# Mutating a nanobody against a pyridoxamine 5'-phosphate oxidase family protein

A leucine sits near the C-terminus of the target, where the last strand gives way to a short tail, and aromatic and aliphatic side chains of the starting nanobody gather around it. The target is a pyridoxamine 5'-phosphate oxidase family protein from Crenobacter sp. SG2303, or possibly one domain of it.

Target sequence: MTTQELYEFIDRHDHAVLASVTPLHTPEAALVGIAVTPELELVFDTSKNSRKYPNIRQNDQVALVIGWVNETTVQYEGEVWEPSAEMVGRYKDVYFAKFPNGRKRESWPDIAYLVVTPKWIRYSDFNHDPAQIVELRLGK

Starting nanobody (VHH): EVQLQASGGGLVQAGGSLRLSCAASRSLSEIFYTGWYRQAPGKQRELVASIFSTGRTNYPDSVKGRFAISRDNAENTVYLQMNSLKPEDTAVYYCNTIDLDLQQFWGQGTQVTVSS

Predicted starting complex, target first:
Amino acid sequence: MTTQELYEFIDRHDHAVLASVTPLHTPEAALVGIAVTPELELVFDTSKNSRKYPNIRQNDQVALVIGWVNETTVQYEGEVWEPSAEMVGRYKDVYFAKFPNGRKRESWPDIAYLVVTPKWIRYSDFNHDPAQIVELRLGK
Amino acid sequence: EVQLQASGGGLVQAGGSLRLSCAASRSLSEIFYTGWYRQAPGKQRELVASIFSTGRTNYPDSVKGRFAISRDNAENTVYLQMNSLKPEDTAVYYCNTIDLDLQQFWGQGTQVTVSS
Repeated sequence: MTTQELYEFIDRHDHAVLASVTPLHTPEAALVGIAVTPELELVFDTSKNSRKYPNIRQNDQVALVIGWVNETTVQYEGEVWEPSAEMVGRYKDVYFAKFPNGRKRESWPDIAYLVVTPKWIRYSDFNHDPAQIVELRLGK
Repeated sequence: EVQLQASGGGLVQAGGSLRLSCAASRSLSEIFYTGWYRQAPGKQRELVASIFSTGRTNYPDSVKGRFAISRDNAENTVYLQMNSLKPEDTAVYYCNTIDLDLQQFWGQGTQVTVSS
């Protein structure tokens, strides 16, 4: 598997399940629409009124599952950050290229655009025996 | 297979600077990601700088503004410029790469010692 193939696998999934951690160290999961950069960063929008937003603001560690059909999946661990006004345009371009209708939400007062920097990624294909596993460590 | 040679460590006074080098055996165009890590005795290895093939860089808060990663494609070398060094920066420093086939390789470490 190449970097381009991993990028393409992530890119063809519109959604992921995102796990975040409360101040009491308990997990919470939510569905997010995702776009991916060539560096395998993830971009998603969320409401500042969502449960995930305060979780991420006090604990930037997240885990995601991307893909769960056809015996293939990506597990993704990373750090979430909110881009500055100077940086957000690049990430918005990536997000809106995938979700053009998402531009309707850009002007909403409670909208946020968040980026996940990957620290660990595992691709698993269970159509093989043993399963085909590819694992990356970025920042660990 | 990518072979990595890390060099440039040494003894330096607090507030001083060092530049570490990570020379790769292949063209940097075949490298997706390079990371500089450090490990002090009894501590876990931690990332201190990374650079992607696109030029995107990342730093943890502990070194942000003091450390700068760069690359020289003609020399197949990735550099870590370390400024305003503190005794807490004392560690063995390692470079690591991920190639375009998602293979990960580690260099041998280079010792950095910062005296007060």

Every structure and binding effect here is a computed estimate, not a measurement. Residues are numbered sequentially along each chain, not by an antibody scheme. Each mutant is built on, and compared with, the best design so far, called the baseline.

## T54N

The binder's Thr54, in CDR2, rests against target Glu39 and hydrogen-bonds to it. With T54N, binding is expected to decrease. Asn54 makes the same contacts, so they do not explain the loss. Thr54 stays.

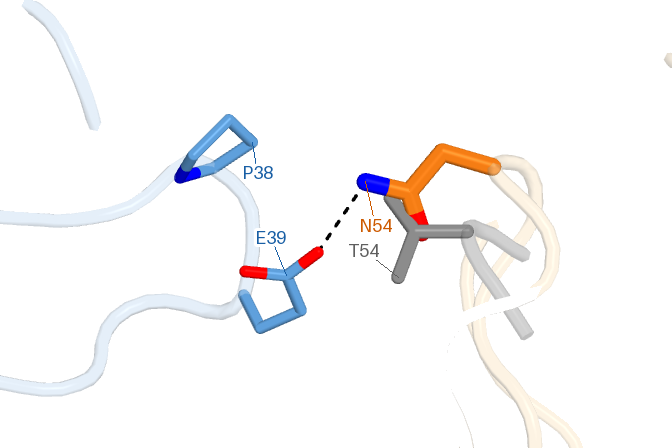
T54N beside target Pro38 and Glu39, with the old side chain gray, the new one orange and target residues blue. The close-ups each come from a single predicted structure, whose polar contacts are dashed; a bond that most other predictions lack is treated as absent in the text.

## T54Y

This mutation swaps the same threonine, beside target Glu39, for an aromatic ring. The prediction is a large setback. The mutant cannot be placed reliably on the target. Both results suggest that this position suits a compact side chain.

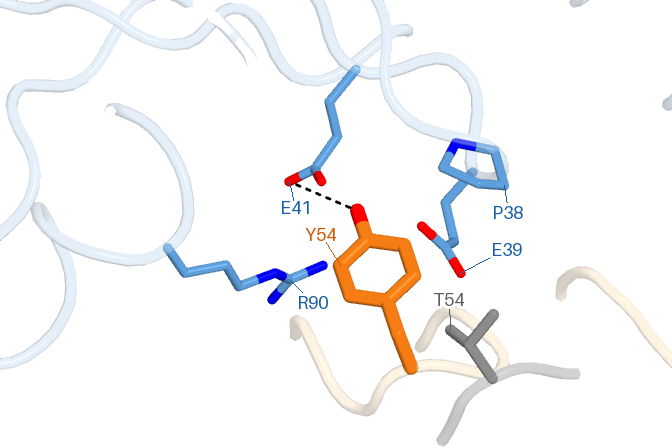
T54Y with target Pro38, Glu39, Glu41 and Arg90.

## D99T

Asp99 in CDR3 only grazes target Thr3. D99T makes for a better predicted binder and joins the baseline. Thr99 is equally peripheral, but its neighbor Ile98 gains contact with target Leu136, so the benefit may come indirectly, through how the loop sits.

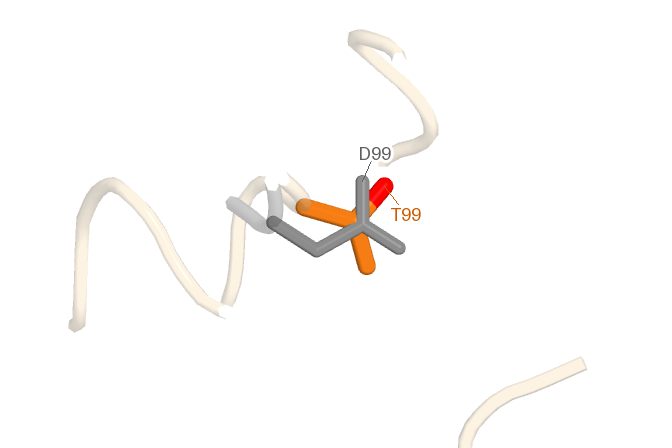
D99T, with no target residue near enough to draw.

## Y33R

In the baseline, CDR1's Tyr33 lies against target Leu138 and hydrogen-bonds to its backbone. With Y33R, binding is expected to fall sharply. Arg33 keeps both interactions, and binder Tyr37 gains a bond to that backbone. However, binder Tyr37, Phe52 and Ile98 lose their packing against target Gly139, Leu138 and Leu136, respectively. The ring, which is retained, probably helps organize this nonpolar cluster.

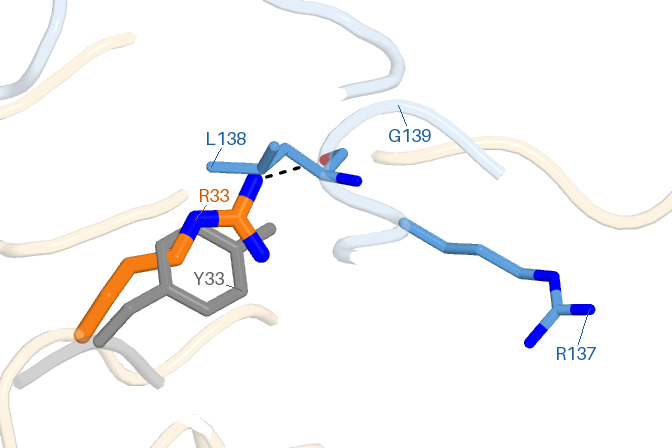
Y33R with target Arg137, Leu138 and Gly139.

## L102I

Leu102 in CDR3 nestles between the target's N-terminal Met1, Thr2, Thr3 and Leu6 and its strand residues Val134 and Leu136. L102I is a predicted improvement and is carried forward. Ile102 touches the same residues. Its β-branched shape may fit this largely hydrophobic patch better, though the contacts alone cannot show that.

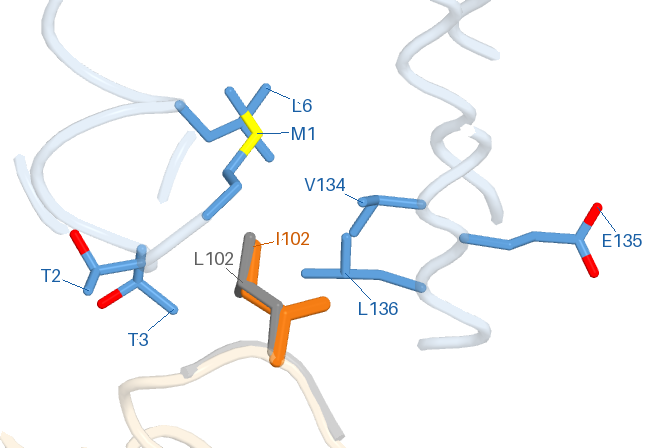
L102I among target Met1, Thr2, Thr3, Leu6, Val134 and Leu136.

## N58K and L100Y

Asn58 in CDR2 brushes target Thr117, while Leu100 in CDR3 shares a backbone-to-backbone hydrogen bond with target Thr3. Together, N58K and L100Y make for a far worse modelled binder and are dropped. The nanobody docks differently: Tyr100 meets target Asp45, Thr46, Ser47 and Arg105, and Lys58 has no stable partner. Either mutation could be responsible.

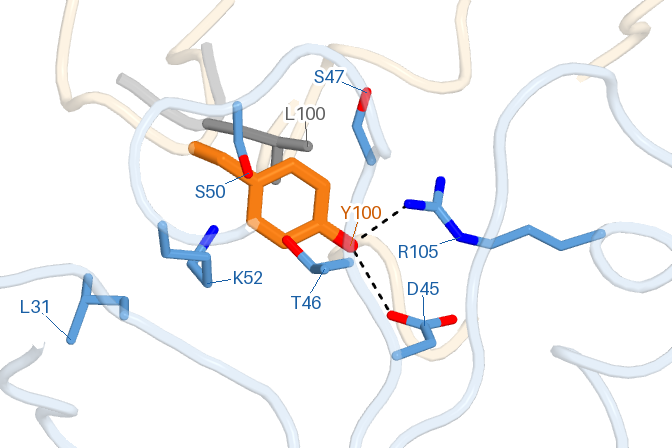
L100Y near target Asp45, Thr46, Ser47 and Arg105, with the old binder overlaid on the new pose.

## Y33I and N96E

Binder Tyr33 holds target Leu138, and Asn96 in CDR3 lightly touches target Arg137. With Y33I and N96E, binding is expected to decrease, so neither is kept. Ile33 still contacts Leu138 but cannot supply the hydrogen bond, and Glu96 remains marginal. Binder Phe52 and Ile98 lose contact with Leu138, as does Ile102 with target Leu6. This fits an organizing role for Tyr33, although Glu96 may contribute.

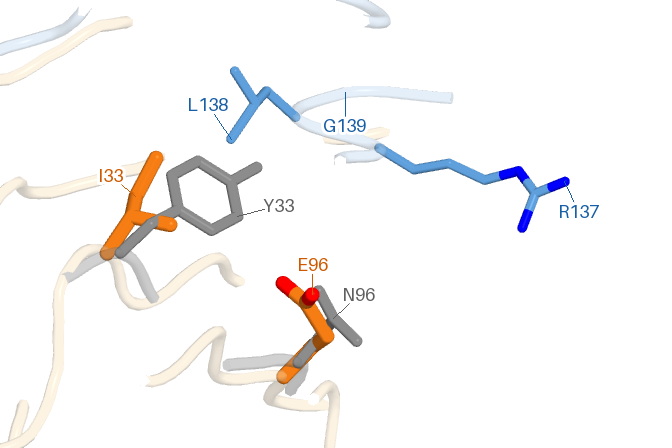
Y33I and N96E with target Arg137, Leu138 and Gly139.

## R56L and N96G

Arg56 in CDR2 touches target Glu39, forms a salt bridge with Glu41 and hydrogen-bonds to Tyr91, while lying near the target's positive Arg90. Binder Asn96 skims target Arg137. R56L with N96G is a computed improvement, and both enter the baseline.

Leu56 lies against Glu39 and Glu41, and Gly96 makes no lasting contact. In the binder's framework, Tyr37 leaves target Gly139 to hydrogen-bond with the Leu138 backbone, and Arg45 gains a bond to the backbone of target Lys140. Relief of charge repulsion may help, as may a better-seated tail, but neither mutation can be credited alone.

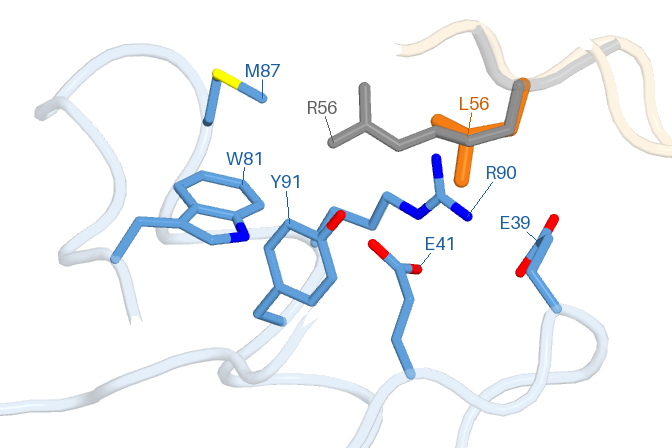
R56L with target Glu39, Glu41, Arg90 and Tyr91.

## F52Y and Q104E

Phe52 in CDR2 spans target Glu39 and Leu138. Gln104 in CDR3 leans on target Arg137 and hydrogen-bonds to its backbone. F52Y with Q104E makes for a far worse predicted binder, and both are discarded. No dependable pose emerges. A crowded hydroxyl or the loss of glutamine's hydrogen-bond donor could be the cause.

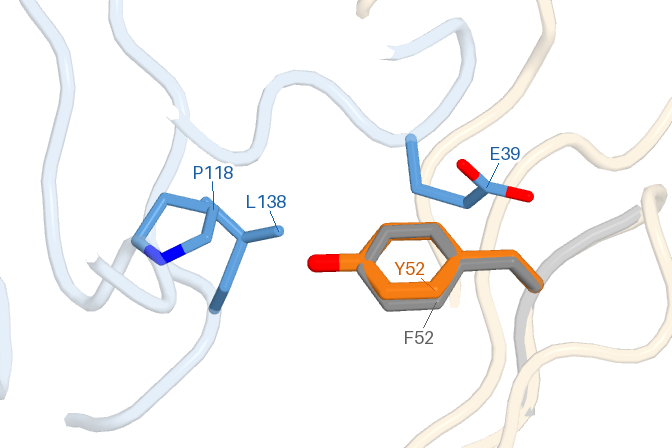
F52Y near target Glu39, Pro118 and Leu138, with the mutant overlaid on the earlier pose.

## L56F

Binder Leu56 contacts target Glu39 and Glu41. With L56F, binding is expected to weaken. Phe56 keeps those partners and reaches target Arg90, but framework Arg45 and Leu47 lose their hold on the target's tail. The larger ring may nudge the nanobody aside, and Leu56 stays.

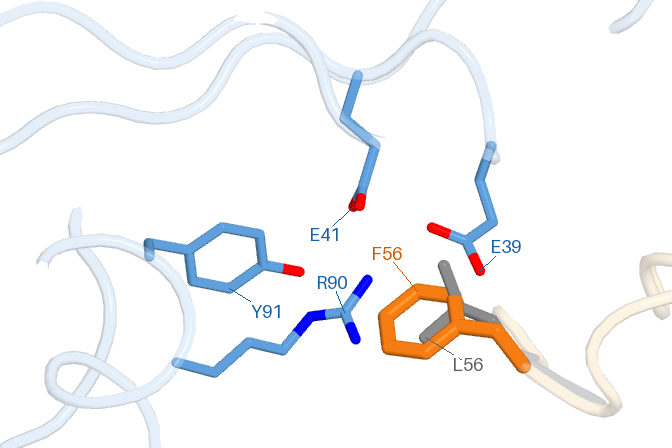
L56F with target Glu39, Glu41, Arg90 and Tyr91.

## F52R

F52R puts a positive charge in place of the binder's ring between target Glu39 and Leu138. The modelled result is a large setback. Rather than pairing with Glu39, Arg52 forms a salt bridge with target Asp11 in a different pose. The original arrangement probably needs the nonpolar surface of Phe52, which is kept.

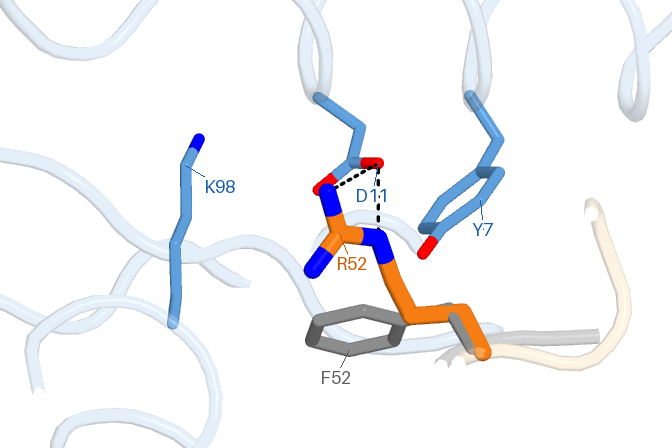
F52R near target Tyr7, Asp11 and Lys98, with the old binder overlaid on the new pose.

## L100F

Binder Leu100 bonds to target Thr3 through its backbone. L100F leaves predicted binding about unchanged and is not adopted. Phe100 keeps that bond, which plausibly explains why either side chain serves.

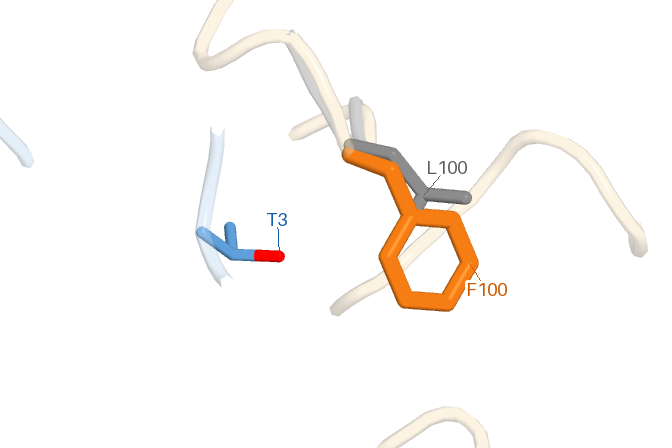
L100F beside target Thr3.

## F32I and L100G

Phe32 in CDR1 covers target Thr3, Glu39 and Leu40, while binder Leu100 makes the backbone bond to Thr3. With F32I and L100G, binding is expected to drop steeply, and the baseline stands. The mutant has no well-defined placement. Isoleucine may cover too little surface, or glycine may loosen CDR3, and this mutant cannot separate the two.

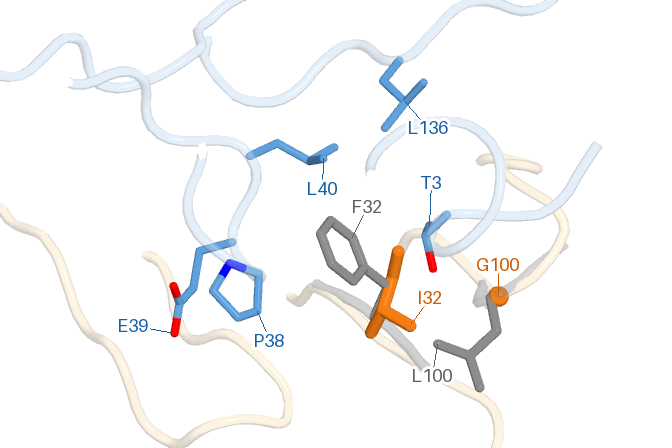
F32I and L100G near target Thr3, Glu39 and Leu40, with the mutant overlaid on the earlier pose.

## Y33R on the current baseline

Binder Tyr33 still lies on target Leu138 and bonds to its backbone, now in a design that also carries L102I, R56L and N96G. Here too, Y33R is a large predicted setback and is rejected. Arg33 preserves the local contacts, but binder Arg45, Leu47 and Ile98 lose theirs with target Lys140, Gly139 and Leu136, respectively. Again, the cost seems to fall on the surrounding interface.

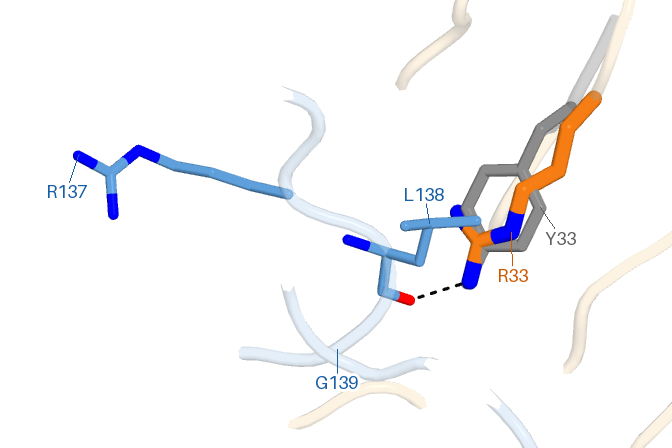
Y33R with target Arg137, Leu138 and Gly139.

## I102T

Binder Ile102 occupies the patch formed by the target's N-terminus, Val134 and Leu136. I102T makes for a far worse computed binder. The pose shifts, leaving Thr102 in only glancing contact with target Leu31. Threonine is also β-branched, so hydrophobic bulk is probably what it lacks. Ile102 stays.

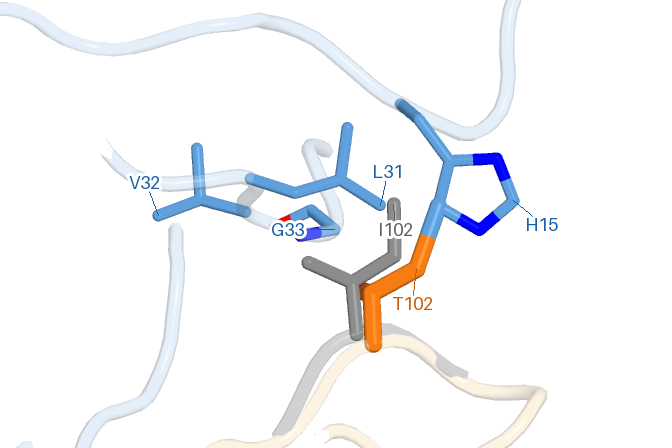
I102T near target His15, Leu31, Val32 and Gly33, with the old binder overlaid on the new pose.

## D101I

Asp101 in CDR3 just reaches target Met1 and Thr2. With D101I, binding is expected to stay about level. Ile101 is no more engaged, suggesting that neither side chain contributes much, and the baseline keeps Asp101.

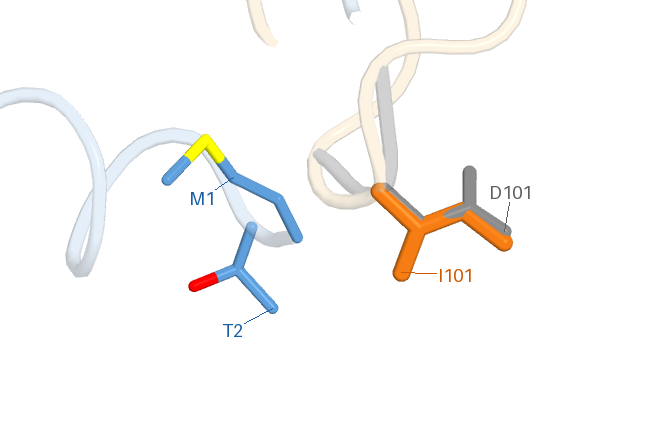
D101I beside target Met1 and Thr2.

## I98K

Ile98 in CDR3 sits against target Leu136. The prediction for I98K is a large setback, so Ile98 remains. No trustworthy pose is found, perhaps because a charged amine is costly to bury against a leucine.

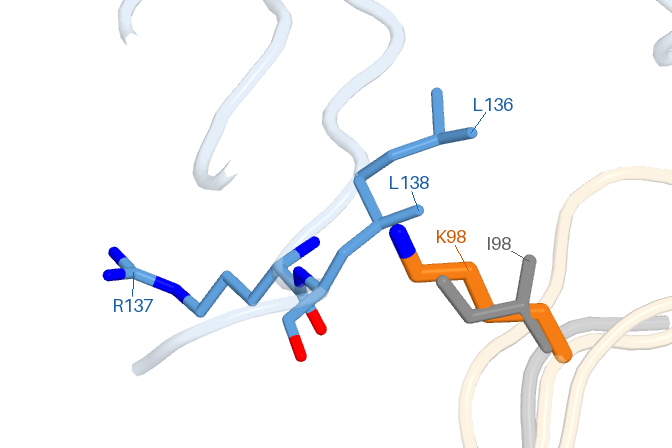
I98K near target Leu136, Arg137 and Leu138, with the mutant overlaid on the earlier pose.

## What this target wants from a binder

The best design carries R56L, N96G, D99T and L102I. It is predicted to bind far better than the starting nanobody, with a confidently modelled interface.

Final sequence: EVQLQASGGGLVQAGGSLRLSCAASRSLSEIFYTGWYRQAPGKQRELVASIFSTGLTNYPDSVKGRFAISRDNAENTVYLQMNSLKPEDTAVYYCGTITLDIQQFWGQGTQVTVSS

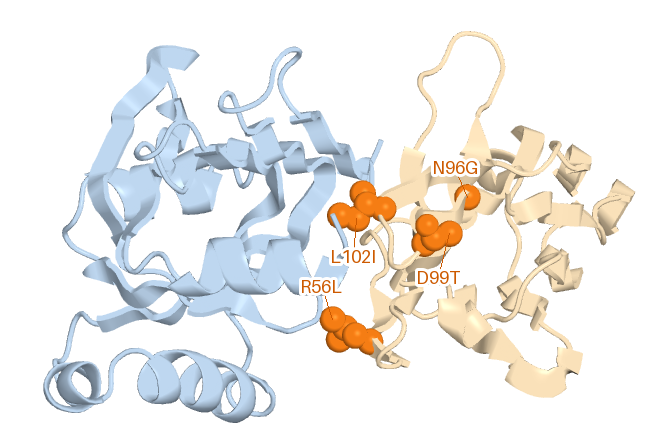
The final complex, with the target pale blue, the binder pale orange and side chains that differ from the start as orange spheres.

The predictions favor a binder that covers the target's nonpolar surfaces and hydrogen-bonds to its exposed backbone. On the binder, this means isoleucine at 102 for the patch around target Leu6 and Val134, Ile98 against target Leu136, and the rings of Tyr33 and Phe52 around target Leu138. Binder Tyr33, Tyr37, Arg45 and Gln104 bond to the target's C-terminal backbone, while Phe32 and the backbone of Leu100 engage target Thr3.

Near target Glu39, the favored binder residues are a compact threonine at 54 and a neutral, medium-sized leucine at 56, the latter tested only alongside Gly96. Threonine is favored over aspartate at 99, and phenylalanine at 100 or isoleucine at 101 is tolerated.

The predictions argue against positive charge at binder positions 33, 52 and 98, aromatic bulk at 54 and 56, and a small polar side chain at 102.